Mutating a minibinder against ZapA

The target is cell division protein ZapA from Xanthomonadaceae.

Target sequence: MSSTSDGDGGGAPVEVRLLDKAYLVACAEDERAGLVEAARLLDERLRSMKQVSKGATLERVAVLAALNLAHERLQAERALADQHSQTERLLQDLDRQLQRLSPLAG

Starting binder sequence: MSANEFLREFRRRAGSSSFLRIEEEDDDEDEETETLLPLLLLMTFAQQRGNFFAFDIAFFFFFSFLEKKKQ

Predicted starting complex, target first:
């Protein structure tokens, strides 16, 4: 089945702005809100970096943004690993408590 | 080498509606603006959704584009 035959409802592209330039982006209806938020967050980051690095080229600002995003991506991966460890500890503690509350184990 | 060629390949490899096609607004704009900013947008969007795979692909294409420009 071809993907384009299902396009109804919100098939129109969404306009986002990055550094005062407009981009038309085609996306799924359930992705529109997230894309608009992503564009807003990226624009804020780019403008902030331009203020700190006056005279910097677009290329330099974009590279700095990409490296910051990569740092955050690595931190997100680490945070997920930590959550898995904490979940393991909670499951062990719950199991210990259930063993204390097991009247059938006589 | 154009921005749209990179974005089409990115979309094709992911094979899902969560990848985007970005249309050019102006002719004669910088190729940097037409490629770097959309790729940054894809990275940001992928990170928000926790899609590490899409992020890494966009990140790789971003720096691959920069390497080609240096030649």
């Amino acid at each position: 089945m071809s993907s384009t035959s299902d396009g109804d409802g919100g098939g129109a592209p969404v306009e986002v702005r990055l550094l005062d330039k407009a981009y038309l982006v085609a996306c799924a209806e359930d992705e529109r809100a997230g894309l608009v938020e992503a564009a807003r967050l990226l624009d804020e980051r780019l403008r902030s970096m331009k203020q700190v690095s006056k005279g910097a080229t677009l290329e330099r600002v974009a590279v700095l943004a990409a490296l910051n995003l990569a740092h955050e991506r690595l931190q997100a991966e680490r945070a997920l690993a930590d959550q898995h460890s904490q979940t393991e500890r909670l499951l062990q503690d719950l199991d210990r408590q259930l063993q204390r509350l097991s009247p059938l184990a006589g | 080498m154009s921005a749209n060629e990179f974005l089409r390949e990115f979309r094709r490899r992911a094979g899902s509606s969560s990848f985007l096609r970005i249309e050019e607004e102006d002719d004669d704009e910088d190729e940097e603006t037409e490629t770097l900013l959309p790729l940054l947008l894809l990275m940001t969007f992928a990170q928000q959704r926790g899609n590490f795979f899409a992020f890494d692909i966009a990140f790789f294409f971003f720096f691959s584009f920069l390497e080609k420009k240096k030649q």

All structures and outcomes here are computed predictions, untested by experiment.

1. The starting binder is the incumbent until a candidate beats it. This candidate mutates it with Phe45Ser/Gln48His/Asp56Gln. Phe45 packs against target Glu31, Gly34, Leu35 and Ala38, Gln48 grazes target Ala38 and Leu41, and Asp56 forms a salt bridge with target Arg73. The variant is predicted to bind worse. His48 reaches target Gly34, but Ser45 and Gln56 barely meet their partners, so lost packing and charge pairing may both contribute.

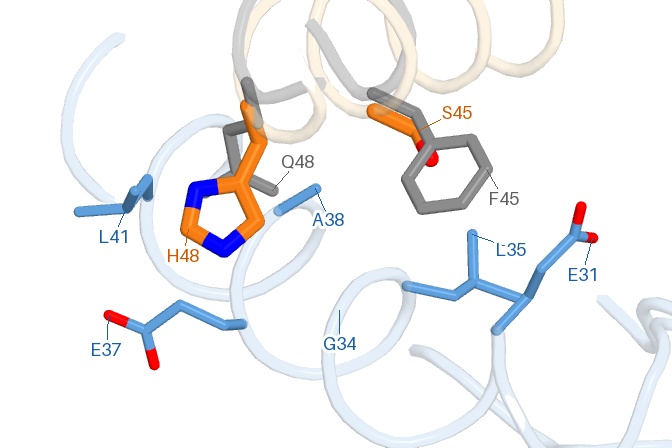
Phe45Ser and Gln48His near target Glu31, Gly34, Leu35 and Ala38, with old side chains gray, new ones orange and target residues blue. Dashes in these pictures mark polar contacts in a single prediction; some don't hold up in repeat predictions, and the text doesn't count them.

2. In Ser18Ala/Thr33Asp/Phe45Tyr, Ser18 starts out brushing target Glu31, Thr33 touches target Lys21 and hydrogen-bonds through the backbone to Tyr23, and Phe45 covers the target's Glu31 to Ala38 patch. I'd call this neutral for predicted binding. Asp33 adds a salt bridge to target Lys21 and contact with Leu58, without evident benefit. Tyr45 keeps the old contacts, suggesting that either aromatic ring fits.

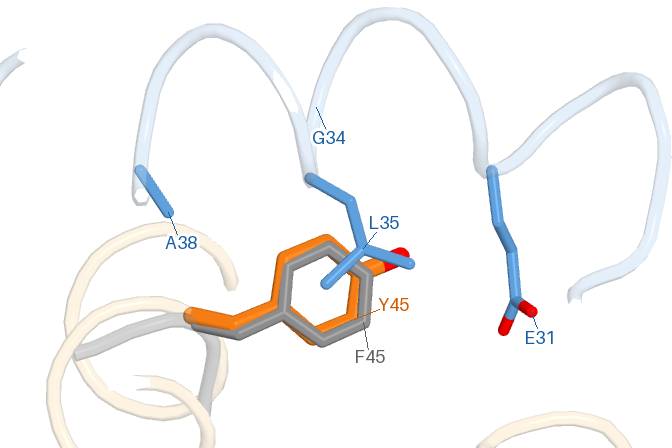
Phe45Tyr beside target Glu31, Gly34, Leu35 and Ala38.

3. Gln48Ser/Asp56Tyr/Phe62Met changes the marginal Gln48, the partner of target Arg73, and a ring lying on target Ala62, Val63 and Ala66. Binding is expected to fall sharply relative to the incumbent. Ser48 loses contact, Tyr56 trades the salt bridge for a hydrogen bond to target Glu77, and binder Phe52 leaves target Ala76. Met62 keeps the same neighbors, though a flexible chain may cover them less well than a ring.

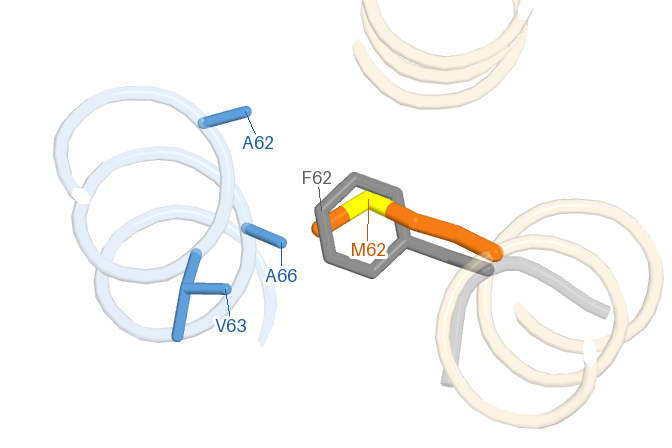
Phe62Met against target Ala62, Val63 and Ala66.

4. Glu23Ile/Glu29Tyr/Gln48Thr replaces two glutamates lacking steady target contacts, along with the lightly engaged Gln48. The modelled interface binds about the same. Ile23 meets target Leu24, Tyr29 meets target Lys21, and Thr48 grazes target Leu41, while binder Phe19 gains a backbone hydrogen bond to target Ala26. These additions may be too peripheral to matter.

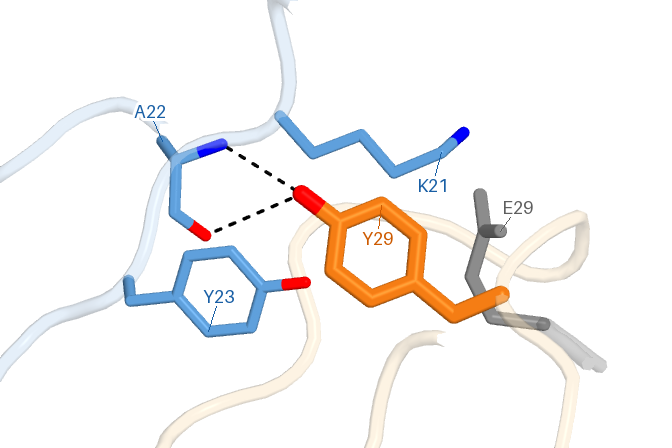
Glu29Tyr near target Lys21, Ala22 and Tyr23.

5. Next is Leu20Tyr/Leu41Ala/Gln47His. Leu20 rests on target Val25, binder Leu41 on target Leu35, Ala38 and Ala39, and Gln47 on target Glu72 and Arg73. I'd call this a predicted loser. Tyr20 disengages, Ala41 only skims target Leu18 and Leu42, and His47 retains just Glu72. Lost hydrophobic packing probably outweighs a new salt bridge from binder Arg49 to target Glu31.

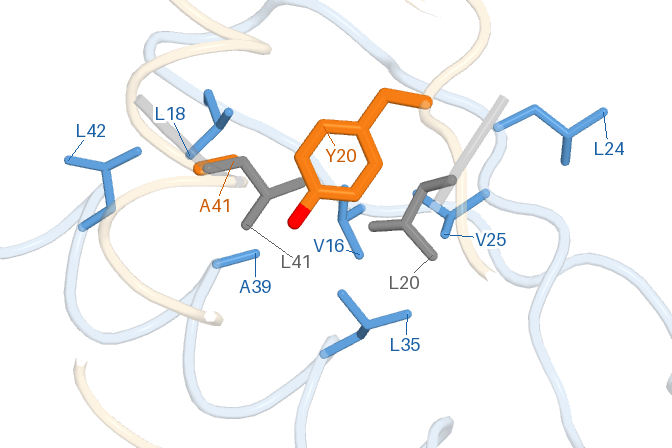
Leu41Ala and Leu20Tyr, with target Leu18, Val25, Leu35, Ala39 and Leu42.

6. Glu25Ile/Glu32Asn/Leu37Val alters a loop residue with no steady partner, an acid close to the like-charged target Glu59, and a leucine on target Leu18 and Tyr23. Binding is expected to stay level with the incumbent. Ile25 reaches target Glu15 and Ala22, Asn32 removes the charge conflict but hardly touches Glu59, and Val37 keeps the leucine's partners. The contacts do not explain why the gains bring no benefit.

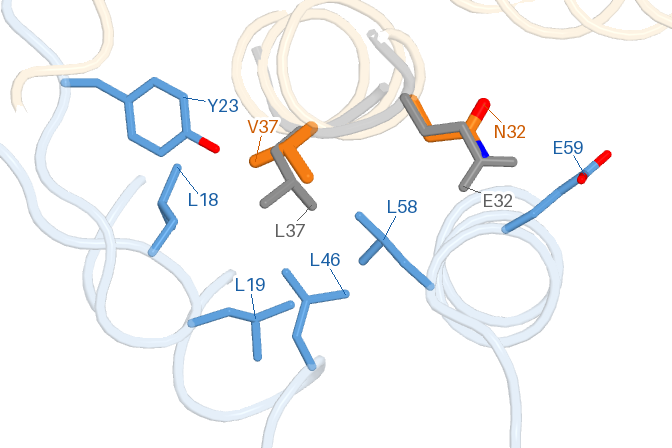
Leu37Val and Glu32Asn near target Leu18, Tyr23 and Glu59.

7. Leu37Val/Thr44Phe/Phe63Leu repeats the valine and also changes Thr44, which sits on target Ala38, and Phe63, which covers target Val63 and Ala66. The interface is predicted to bind worse. Phe44 extends to target Leu41, Leu42 and Leu69, but Leu63 loses steady contact. Since Val37 appeared in a neutral candidate, the missing ring at 63 or crowding at 44 seems the likelier cause.

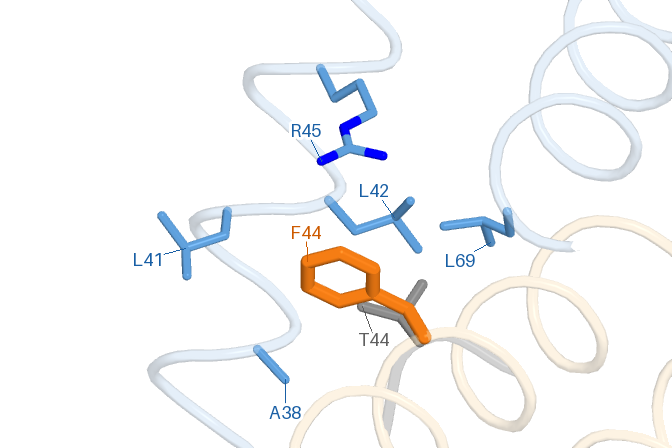
Thr44Phe among target Ala38, Leu41, Leu42 and Leu69.

8. In Arg21Lys/Glu25Arg/Leu66Gln, the original Arg21 brushes target Leu24, Glu25 has no steady partner, and Leu66 leans on target Glu59. I'd rate this a loss for predicted binding. Lys21 makes a backbone hydrogen bond with target Ala26, Arg25 stays unengaged, and Gln66 hydrogen-bonds to Glu59 and touches target Val63. The contacts offer no clear explanation, though burying a polar amide can be costly.

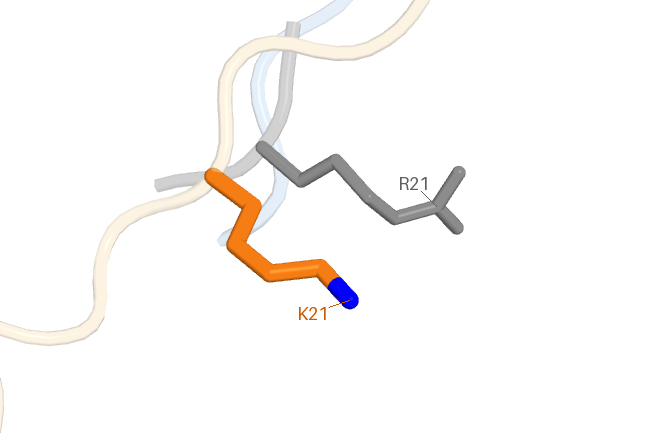
Arg21Lys, with no target residue close enough to be drawn.

9. Ile22Phe/Leu40Met/Phe45Ile changes the unengaged Ile22, a leucine nestled among target Leu42, Ala62, Ala65 and Ala66, and the ring over target Gly34. Binding is expected to decrease relative to the incumbent. Phe22 finds target Val25 and Met40 adds target Leu46, but Ile45 only grazes target Leu35 and Ala38, and binder Leu36 and Met43 lose packing. As with serine, the missing ring at 45 is a plausible cause.

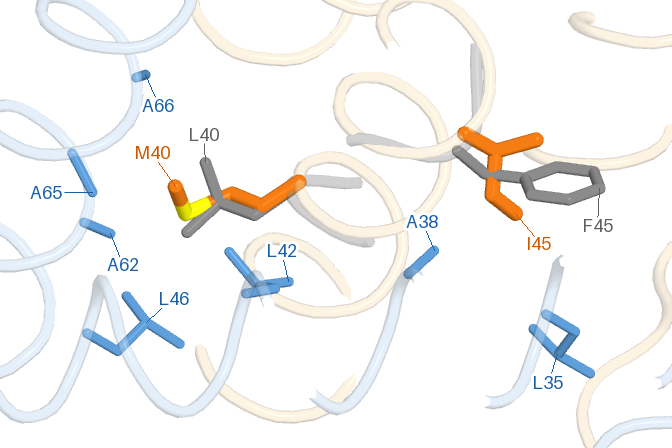
Leu40Met and Phe45Ile, with target Leu35, Ala38, Leu42, Leu46 and Ala62.

10. Gln48Lys/Phe55Leu/Phe63Thr alters the marginal Gln48, a ring on target Leu69, Ala70 and Arg73, and another on target Val63 and Ala66. The variant is predicted to bind far worse. Lys48 packs against target Glu37, Ala38 and Leu41, but Leu55 holds only Arg73 and Thr63 disengages. Small target alanines leave room that these shorter side chains probably cannot fill.

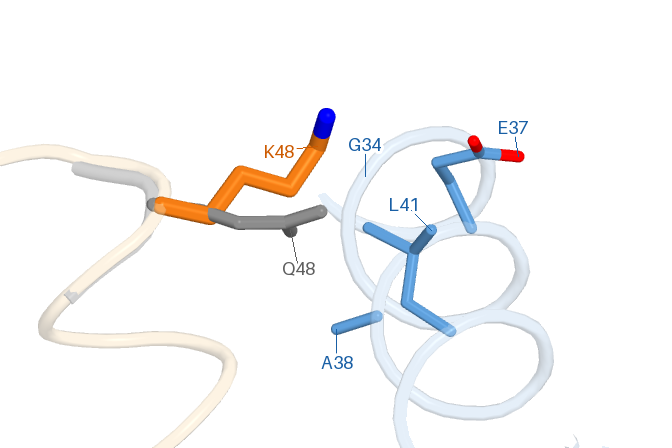
Gln48Lys beside target Glu37, Ala38 and Leu41.

11. Glu32Asp/Phe62Ser/Phe63Tyr shortens the acid near target Glu59 and replaces the adjacent rings that share target Val63 and Ala66. I'd call this a heavy loser in the predictions. None of the new residues keeps a steady contact. Serine is presumably too small, and tyrosine's hydroxyl may suit this nonpolar surface poorly, although their effects cannot be separated.

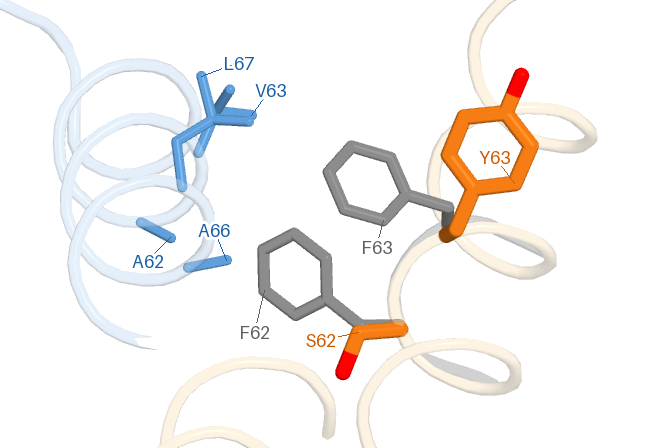
Phe62Ser and Phe63Tyr opposite target Ala62, Val63, Ala66 and Leu67.

12. Glu23Ser/Leu37Val/Gln48Glu revisits the unengaged Glu23, the leucine on target Leu18 and Tyr23, and the glutamine skimming target Ala38 and Leu41. Expected binding holds level with the incumbent. Ser23 forms a backbone hydrogen bond with target Leu24, and Val37 adds target Leu58. Glu48 packs more closely and hydrogen-bonds to the Ala38 backbone, but repulsion from target Glu37 may cancel the gain.

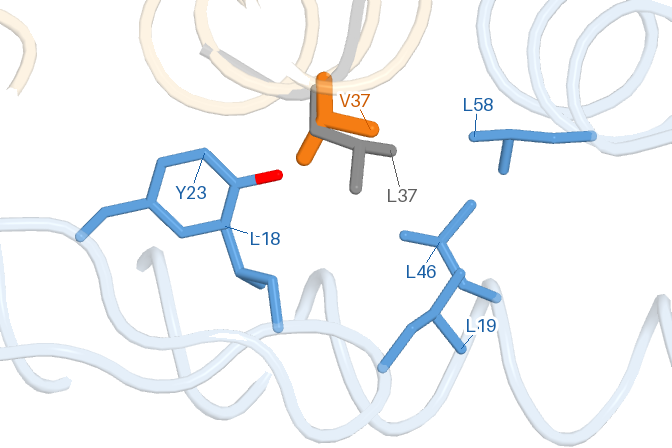
Leu37Val among target Leu18, Tyr23 and Leu58.

13. Ile22Val/Phe59Met/Phe62His changes a loop residue without steady contacts, the ring on target Ala70, and the ring on target Ala62, Val63 and Ala66. The modelled interface binds much worse. Val22 touches target Tyr23 and Met59 retains Ala70, but His62 keeps only Ala66. A smaller, polar ring seems a poor substitute on this hydrophobic stretch.

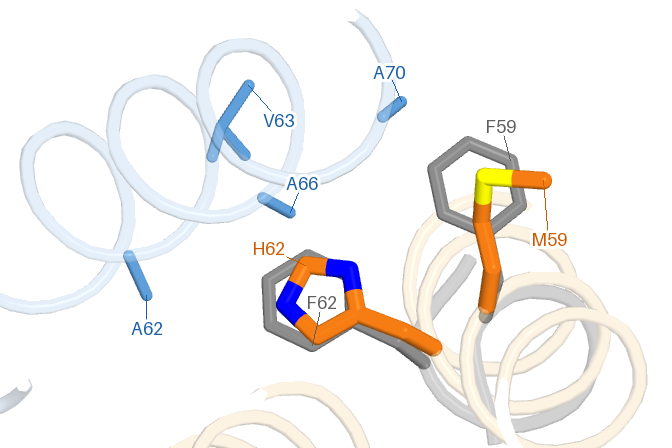
Phe62His and Phe59Met along target Ala62, Val63, Ala66 and Ala70.

14. Glu23Asp/Phe62Ile/Leu66Arg replaces the unengaged Glu23, the ring over target Ala62, Val63 and Ala66, and the leucine against target Glu59. I'd call this a large predicted loss. Arg66 forms a salt bridge with Glu59, but Ile62 barely reaches Ala66, the binder shifts, and its Phe52 and Phe63 lose some packing. Hydrophobicity alone appears insufficient at 62, where shape probably matters too.

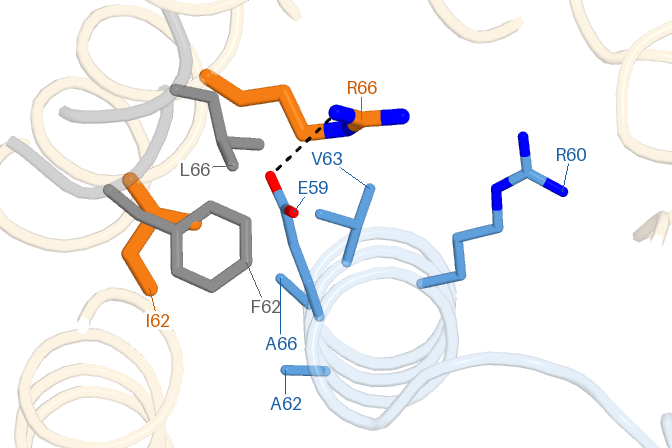
Leu66Arg and Phe62Ile near target Glu59, Ala62, Val63 and Ala66.

15. In Leu40Ala/Gln47Met/Phe62Tyr, Leu40 and Phe62 initially share target Ala62 and Ala66, while Gln47 lies on target Glu72 and Arg73. Binding is expected to drop steeply relative to the incumbent. Ala40 retains only target Leu42, probably leaving a cavity, and Met47 keeps its partners. Tyr62 preserves the packing and hydrogen-bonds to the target backbone, yet binder Phe63 loses target Val63, so the hydroxyl may disturb the fit.

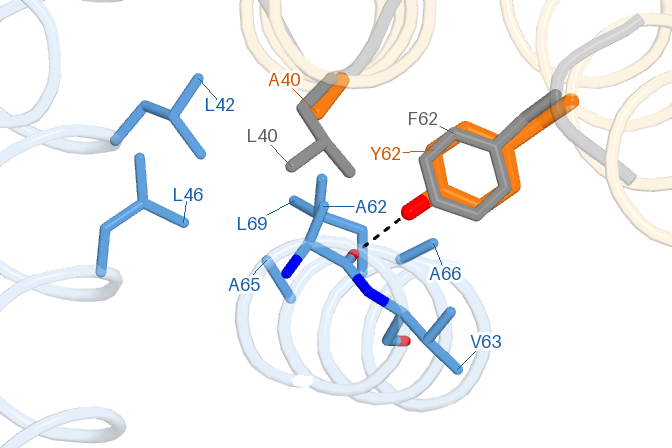
Phe62Tyr and Leu40Ala, with target Leu42, Ala62, Val63, Ala65 and Ala66.

16. Glu32Met/Leu37Phe/Phe45Tyr changes the acid facing target Glu59, the leucine on target Leu18 and Tyr23, and the ring on the target's Glu31 to Ala38 patch. The interface is predicted to bind better, making this the new incumbent. Met32 replaces repulsion with packing on Glu59, Phe37 additionally reaches target Leu19, Leu46 and Ala62, and Tyr45 keeps the old contacts. Tyr45 and an uncharged residue at 32 each appeared in neutral candidates, so fuller packing at 37, and perhaps 32, is the likeliest explanation.

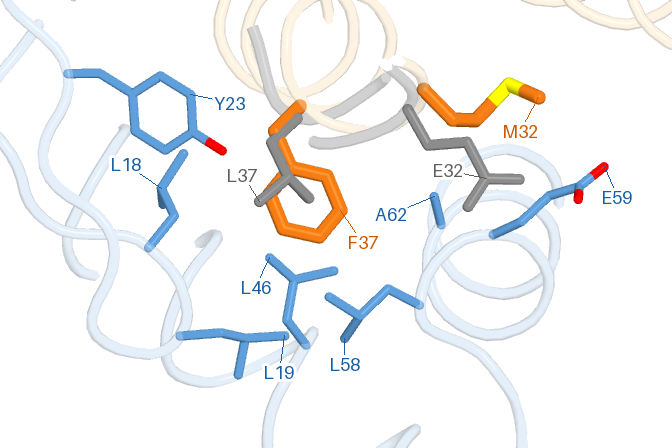
Leu37Phe and Glu32Met among target Leu18, Leu19, Tyr23, Leu46, Glu59 and Ala62.

17. Ser18Arg/Leu36Phe/Phe55Val is made on the new incumbent, where Ser18 hydrogen-bonds to target Glu31, Leu36 touches target Ala62, and Phe55 covers target Leu69, Ala70 and Arg73. I'd call this a major loser for predicted binding. Arg18 and Phe36 make no steady contact, and Val55 keeps only Arg73. Leucine at 55 lost the same partners, which suggests that this site needs a large side chain.

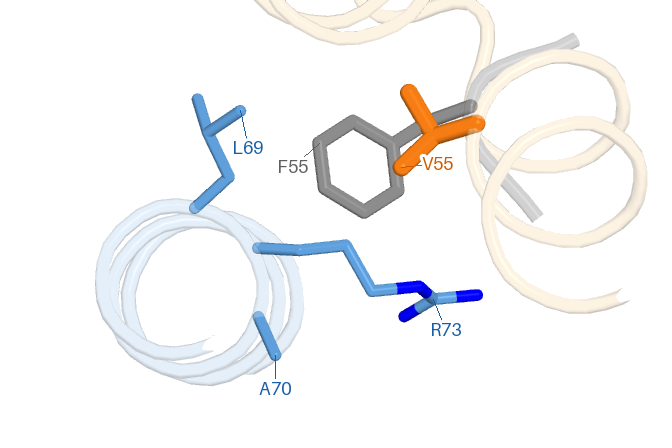
Phe55Val opposite target Leu69, Ala70 and Arg73.

18. Thr33Lys/Leu36Ala/Gln47Leu starts from the same incumbent, with Thr33 on target Leu58, Leu36 on target Ala62, and Gln47 on target Glu72 and Arg73. Binding is expected to increase, and these mutations are kept. Lys33 adds packing on target Lys21 and a backbone hydrogen bond to Tyr23, Ala36 loses contact, and Leu47 keeps the glutamine's partners. The binder shifts: its Glu29 meets target Leu58 and its Lys69 pairs with target Glu59, while Phe37 leaves Ala62. The new seating may explain the gain, but no single mutation can be credited.

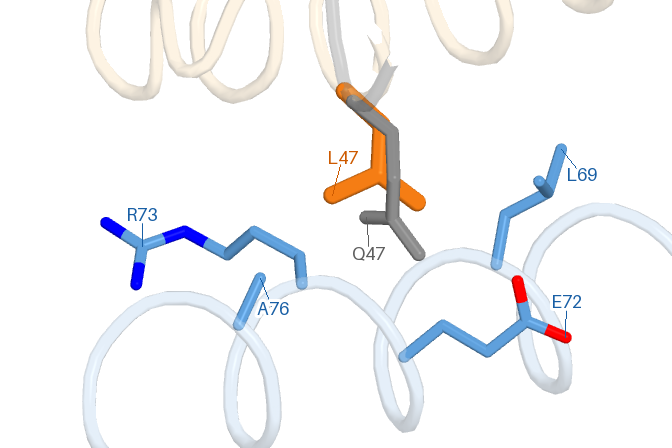
Gln47Leu beside target Leu69, Glu72, Arg73 and Ala76.

Candidate 18 is the best design overall. It carries Glu32Met/Thr33Lys/Leu36Ala/Leu37Phe/Phe45Tyr/Gln47Leu and is predicted to bind better than the starting design, with a confidently modelled interface.

Final binder sequence: MSANEFLREFRRRAGSSSFLRIEEEDDDEDEMKETAFPLLLLMTYALQRGNFFAFDIAFFFFFSFLEKKKQ

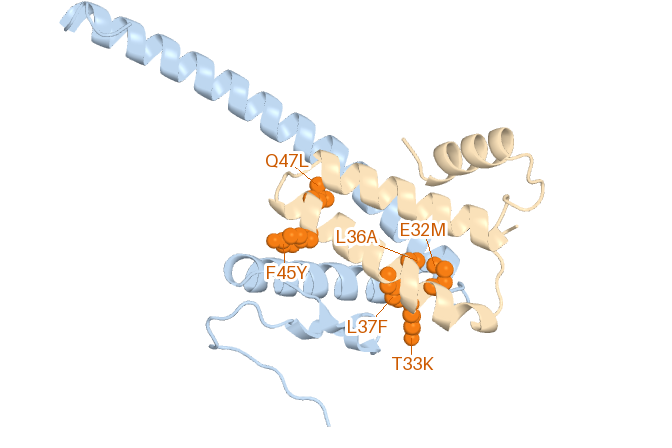
The final complex, with the target pale blue, the binder pale orange and side chains that differ from the start as orange spheres.

The predictions favor large hydrophobic side chains on two binder helices, covering the target's alanine-rich helical surfaces. On one helix, they favor phenylalanines at 55, 62 and 63, with Phe52 and Phe59 alongside, lining the target from Ala62 to Glu77. Every candidate that replaces Phe55 or Phe62 fares far worse, though always with other mutations present. On the other helix, they favor phenylalanine at 37 against target Leu18, Leu19 and Leu46, leucines at 40 and 41, and phenylalanine or tyrosine at 45 over target Gly34 and Ala38.

Around this core, the preferred design has binder Asp56 paired with target Arg73, and uncharged Met32 and positive Lys69 beside target Glu59. Lys33 and Leu47 pack against long charged target side chains, and position 36 can be small. The predictions argue against shrinking the core residues or making them polar, and extra loop contacts or an added salt bridge do not appear to make up for lost core packing.